Side-chain substitutions in an antibody Fv against B0R6T4

The surface that this antibody Fv covered on its target, the protein with UniProt accession B0R6T4, was made of several loops and the helices beside them. One part of it placed a lysine near an aspartate and a methionine, with a tryptophan not far away. Another offered a loop bearing a valine, next to an arginine-rich helix. All the structures and binding effects described here were predicted by computation, and none was measured.

Target sequence: MARFGVDEAGKGPVLGSMFAAAVAGDPAAVPDGVADSKRLSADRRAELDDRVRASMRVGVAEVPVDRIDDPETDMNTLTVAAQADALGRVVADGMAGYVDAGDVNEQRFGRRVANRVAADVAVTAEHGADDEYDLVAAASIVAKVARDAHVDALAAAFDADIGSGYPSDSTTREFLAAYVREHGELPECARASWQTSRDALGAAEQSALDEF

Starting Fv sequences: VH: EVQLVESGGGLVKPGGSLRLSCAASGQSFSSAWMSWVRQAPGKGLEWVGRIKSRADSETTDYAAPVQGRFTISRDDSKNTLYLQMNSLKTEDTAVYYCTTELREESGYYFMYWGQGTLVTVSS VL: DVQMTQSPSSLSASVGDRVTITCRASQGISSALAWYQQRPGKAPNLLIYDASSLEKGVPSRFSGSGSGTDFTLTISTLQPEDFATYYCQQANSFPLTFGQGTKVEIK

Predicted complex (target, then binder):
């Protein structure tokens, strides 16, 4: 019986888009090895992504920086929208499956996702669903591979090492600091509403004052 | 299910400081926007401030009467929300509730509430 | 800031009565309104969100209506546990603000 799993990647980074992925099909067709997704190299994830796409239906949705910086929303709401968009690309009426819960109340998160999908689907949202369900683990891999490709494209576009795009990555912070110092503004790939971006702008202003 | 328990309330003189804590249950704390809401004795509810989730950069917003005097912080490794209150005034006397701020279709609402902790600011 | 004005500030009622509480916003807030119940000595409880959507576990005797600036909470058949103070809250814009409350007392 066909089922689905949904997850997202890139909720926390200061650089670039968030991605949601949905994987639908027979759970028995899920490739071996998806459960280890957190410990996989980028190359191994790419190999598993290829295998998932070969044996399952896959939907991907991107949430770009402009949407993330919209002050009228929040990341939990954007996660609902992205998961629903990805899921809507692969499901039909009567299908059931699991999504990784992106909010404090699992049942509300699942309801919000289901309400945004046109097909009549049964959504069960759970925290840590990617650890419990192979379809969700497969969706996690697809979302991460989409995010990785996006980061590689950004690095190429800026001709720079931008790191992972996460605030905790010193390469990412160094990229932001250097770019703001040189151009006086954030790069377009930076989430301006993030504290890391505001800190980079503030540090550049202080350095300019010190040099006068 | 989320359970919230506030602590740290007590009696303090005007100009003094207090730090409130809110212990949260569950693994979902890191995805929550958290707010403080207060209620002066015999009065209504007043929003004090919020701190967004880590995914929304943990930015803070404050009501005008407390701006510059109160600081909200969180420690996701301990599932704990804090309210640092400085330069306290008698009008800050209230029961302080921590609560979760959740989005629905049209806005943000307060779903889970703690039991509250009393802060009395008196000479 | 959006100011929320509740009416009445208090009322007395008997078990079985139909109770109506109104809330008026100082500017349009679409359907971004919540109702909370607070029993004496307790924390508030969310009853209704998005003006008319009942929170899980809230009895069907509670209902909300309205949009724009005028909103109503109705308790169709008042029960002993409903004697409490009720607050509306606008959810449309920062800062989030509450009405002053309506105390429902036993007649």
């Amino acid at each position: 019986m066909a089922r689905f799993g949904v997850d997202e990647a890139g909720k926390g980074p200061v650089l670039g888009s968030m991605f949601a992925a949905a994987v639908a099909g027979d759970p028995a067709a899920v490739p071996d090895g998806v459960a280890d997704s957190k410990r996989l190299s980028a190359d191994r994830r790419a190999e598993l992504d290829d295998r998932v796409r070969a044996s399952m239906r896959v939907g991907v949705a991107e949430v770009p920086v402009d949407r993330i910086d919209d002050p009228e929303t929040d990341m939990n709401t954007l996660t609902v929208a992205a998961q629903a968009d990805a899921l809507g690309r692969v499901v039909a009426d009567g299908m059931a499956g699991y999504v990784d819960a992106g909010d404090v109340n699992e049942q509300r998160f699942g309801r919000r996702v289901a309400n945004r999908v046109a097909a009549d689907v049964a959504v069960t949202a759970e925290h840590g669903a990617d650890d419990e369900y192979d379809l969700v683990a497969a969706a996690s891999i697809v979302a991460k591979v989409a995010r990785d490709a996006h980061v590689d494209a950004l690095a190429a576009a800026f001709d720079a090492d931008i790191g992972s795009g996460y605030p905790s990555d010193s390469t990412t912070r160094e990229f932001l600091a250097a770019y703001v110092r040189e151009h006086g503004e954030l790069p377009e790939c930076a989430r301006a509403s993030w504290q890391t971006s505001r800190d980079a702008l503030g540090a550049a202003e202080q350095s300019a004052l010190d040099e006068f | 299910e989320v359970q919230l328990v506030e602590s740290g309330g007590g009696l303090v003189k005007p100009g003094g400081s207090l730090r409130l804590s809110c212990a949260a249950s569950g693994q979902s704390f890191s995805s929550a926007w958290m707010s403080w809401v207060r209620q002066a004795p015999g009065k209504g509810l007043e929003w004090v401030g919020r701190i967004k989730s880590r995914a929304d950069s943990e930015t803070t917003d404050y009501a005008a009467p407390v701006q510059g005097r109160f600081t909200i912080s969180r420690d996701d490794s301990k599932n704990t929300l804090y309210l640092q209150m400085n330069s306290l005034k008698t009008e800050d006397t209230a029961v302080y509730y921590c609560t979760t701020e959740l989005r629905e279709e049209s806005g943000y609402y307060f779903m889970y509430w703690g039991q509250g902790t009393l802060v009395t600011v008196s000479s | 800031d959006v100011q929320m004005t509740q009416s009445p500030s208090s009322l007395s009622a008997s078990v079985g009565d139909r109770v109506t509480i109104t809330c008026r916003a100082s500017q349009g807030i679409s359907s971004a309104l919540a109702w909370y119940q607070q029993r004496p000595g307790k924390a508030p409880n969310l009853l209704i969100y998005d003006a008319s959507s009942l929170e899980k576990g809230v009895p069907s005797r509670f209902s909300g209506s309205g949009s724009g600036t005028d909103f109503t909470l109705t308790i169709s058949t008042l029960q002993p546990e409903d004697f409490a103070t009720y607050y509306c809250q606008q959810a449309n814009s920062f800062p989030l603000t509450f009405g002053q409350g309506t105390k429902v007392e036993i007649k």

Binder residues are marked HC for the heavy chain or LC for the light chain, and residues without either mark belong to the target. Numbering runs sequentially along each chain and follows no antibody scheme. Each mutant was compared with the baseline, meaning the best design up to that point.

In the starting model, CDR-H2 lay against target K11, D74, M75 and W194, while CDR-H1 met N76, V104 and H127. CDR-H3 stretched from D74 to V104, N105 and the helical arginines R108, R111 and R112. The light chain reached Q107 through LC K56.

1. Predicted binding after HC A55Q, in CDR-H2, was on par with that of the baseline. The alanine had rested against target K11 and M75, whereas the longer, polar glutamine kept only K11. Elsewhere, HC R103 gained a salt bridge to D74 and HC T59 met Q195, but packing was lost between HC D56 and D74, HC L102 and R108, and LC K56 and Q107. These changes may have roughly cancelled. The starting design remained the baseline.

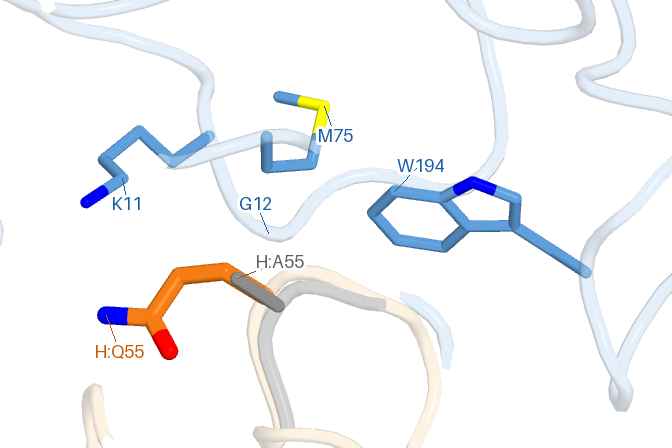
HC A55Q, with the old side chain in gray, the new one in orange, and target K11, G12, M75 and W194 in blue. These views use one predicted model apiece and draw its polar contacts as dashes; the description keeps to bonds found in a majority of the models.

2. Engineered into the baseline, the HC A55H substitution roughly preserved modelled binding. The histidine ring lay against target K11 and M75, the same partners that alanine had. HC V2 picked up V104 and LC Y49 picked up R108, while HC L102 lost R108 and LC K56 lost its hydrogen bond and packing with Q107. A larger side chain that reached no new partner apparently added little, and it was not kept.

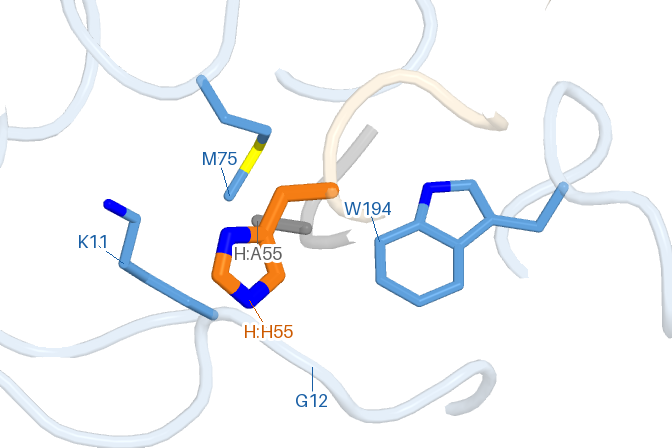
HC A55H beside target K11, G12, M75 and W194.

3. With HC A55Y, computed binding to the target was far better. Tyrosine retained the contacts with target K11 and M75 and extended to G12, although LC K56 no longer leaned on Q107. Glycine leaves a loop's backbone accessible, and a broad aromatic ring can cover such a spot along with the hydrocarbon portions of lysine and methionine. That fuller coverage plausibly set tyrosine apart from glutamine and the smaller histidine ring. This mutant became the baseline.

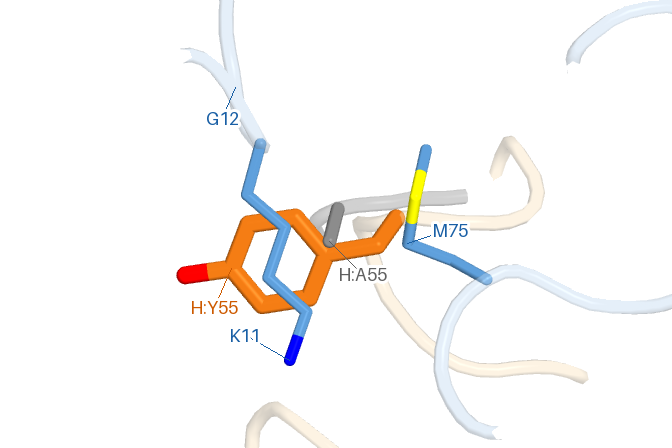
HC A55Y with target K11, G12 and M75.

4. Adding HC D56N was predicted to make binding far weaker. This CDR-H2 aspartate had sat against target D74 and M75 and formed a hydrogen bond to the M75 backbone. Asparagine removed a negative charge close to D74, which might have seemed helpful, yet the mutant could not be placed reliably on the target. The carboxylate may have been the better acceptor for that backbone bond, but there were no dependable new contacts to check this against. HC D56 stayed.

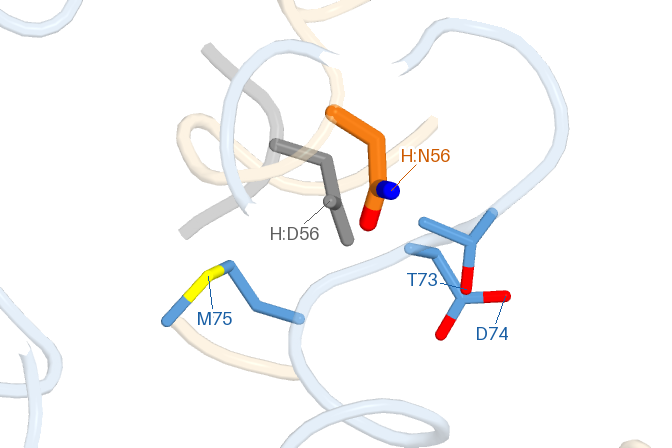
HC D56N near target T73, D74 and M75.

5. After HC M111S, in CDR-H3, modelled binding was about equal to that of the baseline. Methionine had rested on target N105, while the short serine only grazed N105 and R108. In CDR-H1, HC S28 gained contact with D103, HC A32 met V104, and HC S31 formed a hydrogen bond to K11. Either the methionine contributed little or these gains made up for it. The baseline was unchanged.

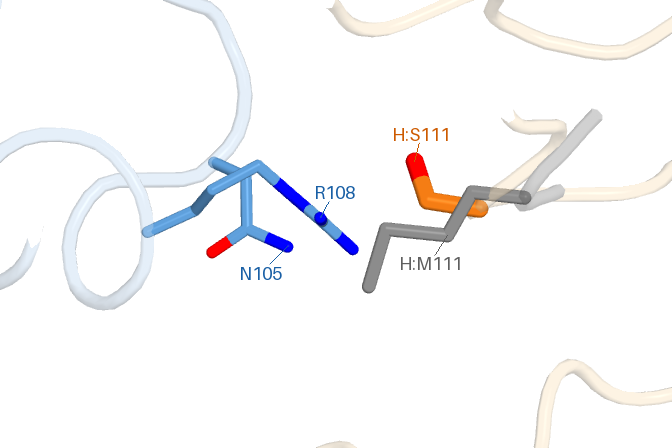
HC M111S alongside target N105 and R108.

6. Introduced into the baseline, HC E104M greatly loosened predicted binding. The CDR-H3 glutamate had lain along target R108 and formed salt bridges with R108 and R111. Methionine offered similar reach without the charge, and no trustworthy binding arrangement emerged. The likely reading was that the arginine-rich helix needed an acidic partner here, and the substitution was dropped.

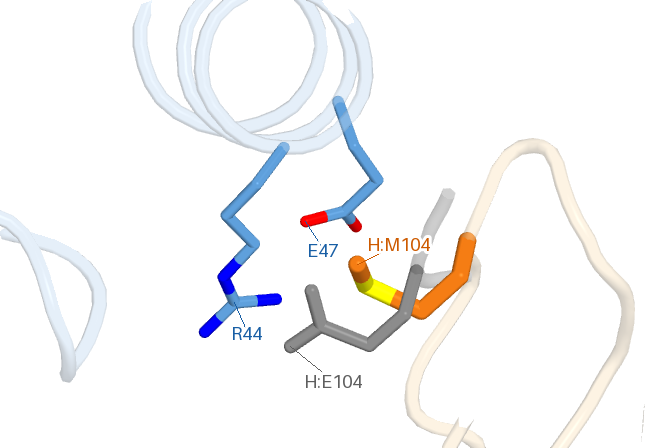
HC E104M, with the old binder laid onto the new pose and target R44 and E47 drawn.

7. With HC Y55K, binding was computed to be far worse. The ring that had covered target K11, G12 and M75 gave way to a flexible, positively charged chain, and the position of the Fv became uncertain. Loss of aromatic packing probably mattered, and repulsion from K11 may have added to the cost. HC Y55 was retained.

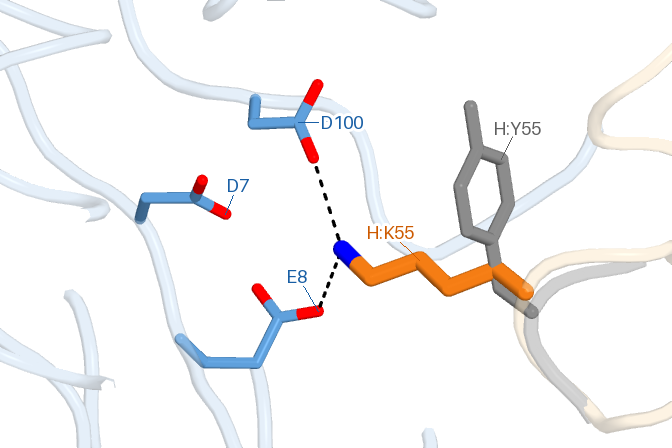
HC Y55K, with the old binder superimposed on the new pose and target D7, E8 and D100 drawn.

8. Adding HC S57Q, in CDR-H2, was predicted to make binding tighter. In the baseline, serine had formed a hydrogen bond to the backbone of target S193. Glutamine bonded to the backbone of Q195 instead and also lay against W194. Its extra length seemingly let it use the tryptophan surface while still supplying a polar tip. The substitution joined HC A55Y in the new baseline.

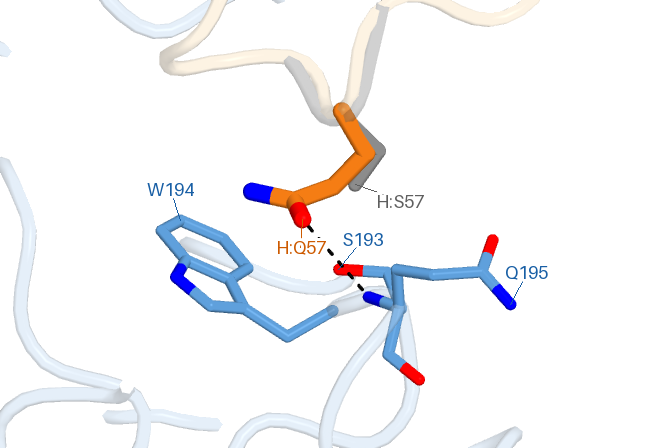
HC S57Q next to target S193, W194 and Q195.

9. Predicted binding after HC L102W in CDR-H3 and LC K56N in CDR-L2 was slightly worse than that of the baseline. Leucine had nestled against target V104 and R108. Tryptophan kept R108, gave up V104, reached R112 and formed a hydrogen bond to D103. The light-chain position made only glancing contact before and after. Nearby, HC E104 lost its packing and salt bridge with R108, and HC E1 came close to the like-charged E106, while HC E105 gained a salt bridge to R116 and HC Y112 settled against N105. The bulky ring may have disturbed CDR-H3, but neither substitution was tested alone, and neither was kept.

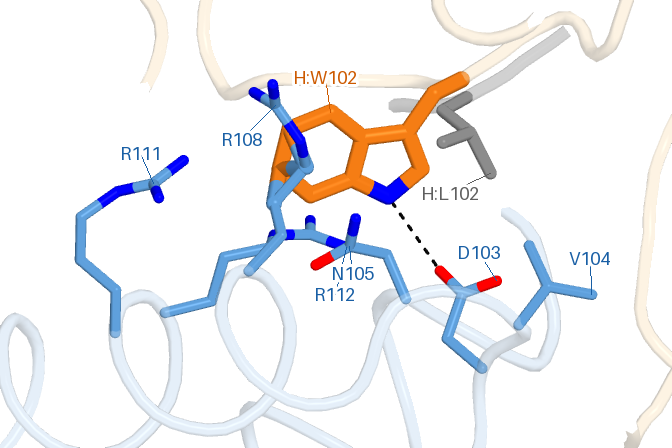
HC L102W among target D103, V104, N105, R108, R111 and R112.

10. Built into the baseline together, HC F29L in CDR-H1 and HC L102Q sharply loosened modelled binding. HC L29 made firmer contact with target V104 than the phenylalanine had. HC Q102 stayed on R108 but traded V104 for a hydrogen bond to D103. HC S28 also lost V104 and its hydrogen bond to H127, while HC Q27 switched from packing against H127 to hydrogen bonding with it. Poorer nonpolar cover of V104 was a plausible cause, although the loss could not be assigned to either substitution. Both were discarded.

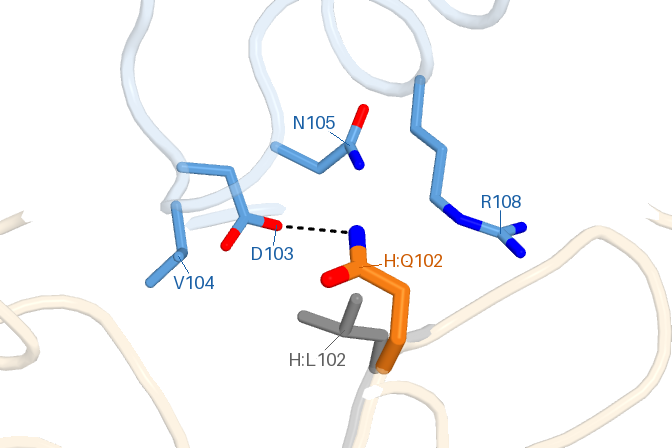
HC L102Q with target D103, V104, N105 and R108.

11. With HC S28M, in CDR-H1, predicted binding was better. Serine had touched target V104 and formed a hydrogen bond to H127. Methionine gave up that bond but stretched across G102, D103, V104 and H127. A flexible, nonpolar side chain can follow the contour of a loop, and the wider packing apparently outweighed the lost bond. It was carried forward with HC A55Y and HC S57Q.

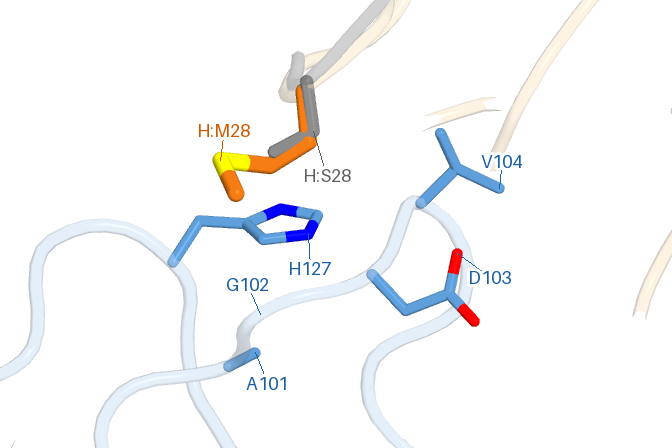
HC S28M beside target A101, G102, D103, V104 and H127.

12. Adding HC D56M made computed binding far weaker. Methionine lay against target D74 and M75 and removed the close pairing of negative charges, but it lacked the aspartate's hydrogen bond to the M75 backbone. HC Y108 also lost its hydrogen bond to D74, and HC R103 came away from R112. Taken with the asparagine mutant, this suggested that the particular bonding of aspartate was worth more than relief from repulsion. The baseline stood.

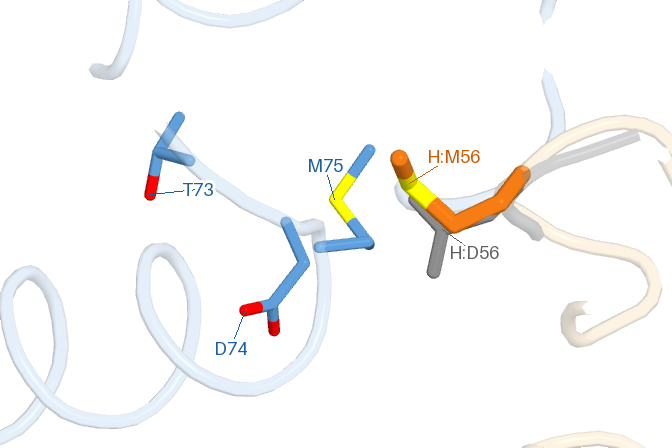
HC D56M near target T73, D74 and M75.

13. Binding after HC Q27S, in CDR-H1, was predicted to be about level with that of the baseline. Serine touched target H127 as glutamine had, so the longer side chain seemed dispensable. At R108, a salt bridge from LC E55 appeared and the backbone hydrogen bond from HC R103 disappeared, perhaps offsetting each other. The substitution was not adopted.

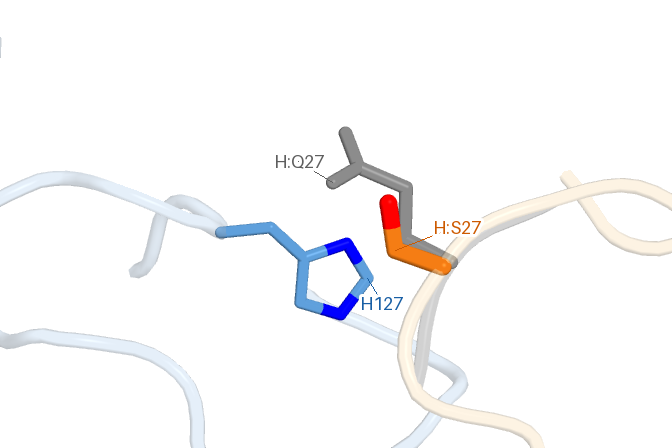
HC Q27S with target H127.

14. Engineered into the baseline as a pair, HC L102Q and HC E104D greatly loosened predicted binding. Leucine had covered target V104 and R108, and glutamate had paired with R108 and R111, but the mutant had no reliable placement from which to read new contacts. Glutamine may have suited the valine poorly, or the shorter aspartate may have fallen short of the arginines despite keeping the charge. The effects could not be separated, and neither substitution was kept.

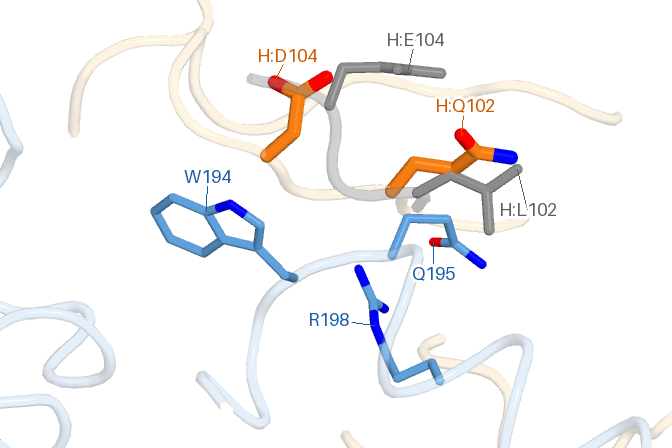
HC L102Q and HC E104D, with the old binder laid onto the new pose and target W194, Q195 and R198 drawn.

The best design overall carried HC S28M, HC A55Y and HC S57Q, with the light chain unchanged. It was predicted to bind far better than the starting Fv, and its interface was modelled with confidence.

Final Fv sequences: VH: EVQLVESGGGLVKPGGSLRLSCAASGQMFSSAWMSWVRQAPGKGLEWVGRIKSRYDQETTDYAAPVQGRFTISRDDSKNTLYLQMNSLKTEDTAVYYCTTELREESGYYFMYWGQGTLVTVSS VL: DVQMTQSPSSLSASVGDRVTITCRASQGISSALAWYQQRPGKAPNLLIYDASSLEKGVPSRFSGSGSGTDFTLTISTLQPEDFATYYCQQANSFPLTFGQGTKVEIK

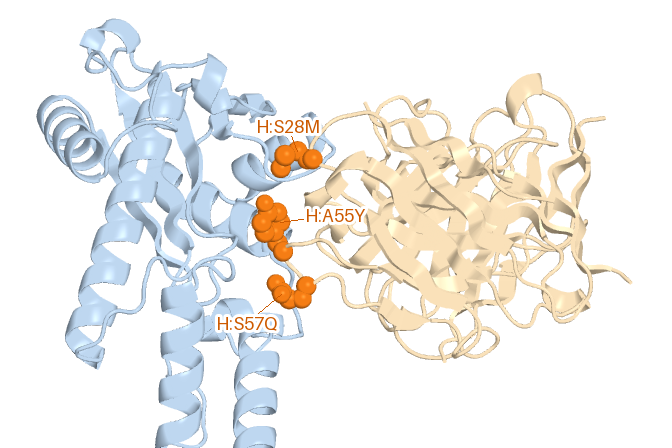
The whole final complex, with the target in pale blue, the binder in pale orange and the side chains that differ from the start as orange spheres.

Against this target, the predictions favored an interface carried by the heavy-chain loops, with the light chain adding a hydrogen bond from framework residue LC Y49 to R111. They preferred a broad aromatic ring at HC 55 over K11, G12 and M75, a long nonpolar side chain at HC 28 along G102 to V104 and H127, and a long polar one at HC 57 that reached W194 and the Q195 backbone. They also favored keeping aspartate at HC 56 for the M75 backbone and glutamate at HC 104 for R108 and R111. Leucine at HC 102 appeared to suit V104 and R108, although that evidence came only from paired substitutions. HC 27 and HC 111 tolerated serine without benefit. The predictions argued against lysine at HC 55, against either pair containing HC L102Q, and against neutral replacements for the acids at HC 56 and HC 104, even where a nearby like charge made one look attractive.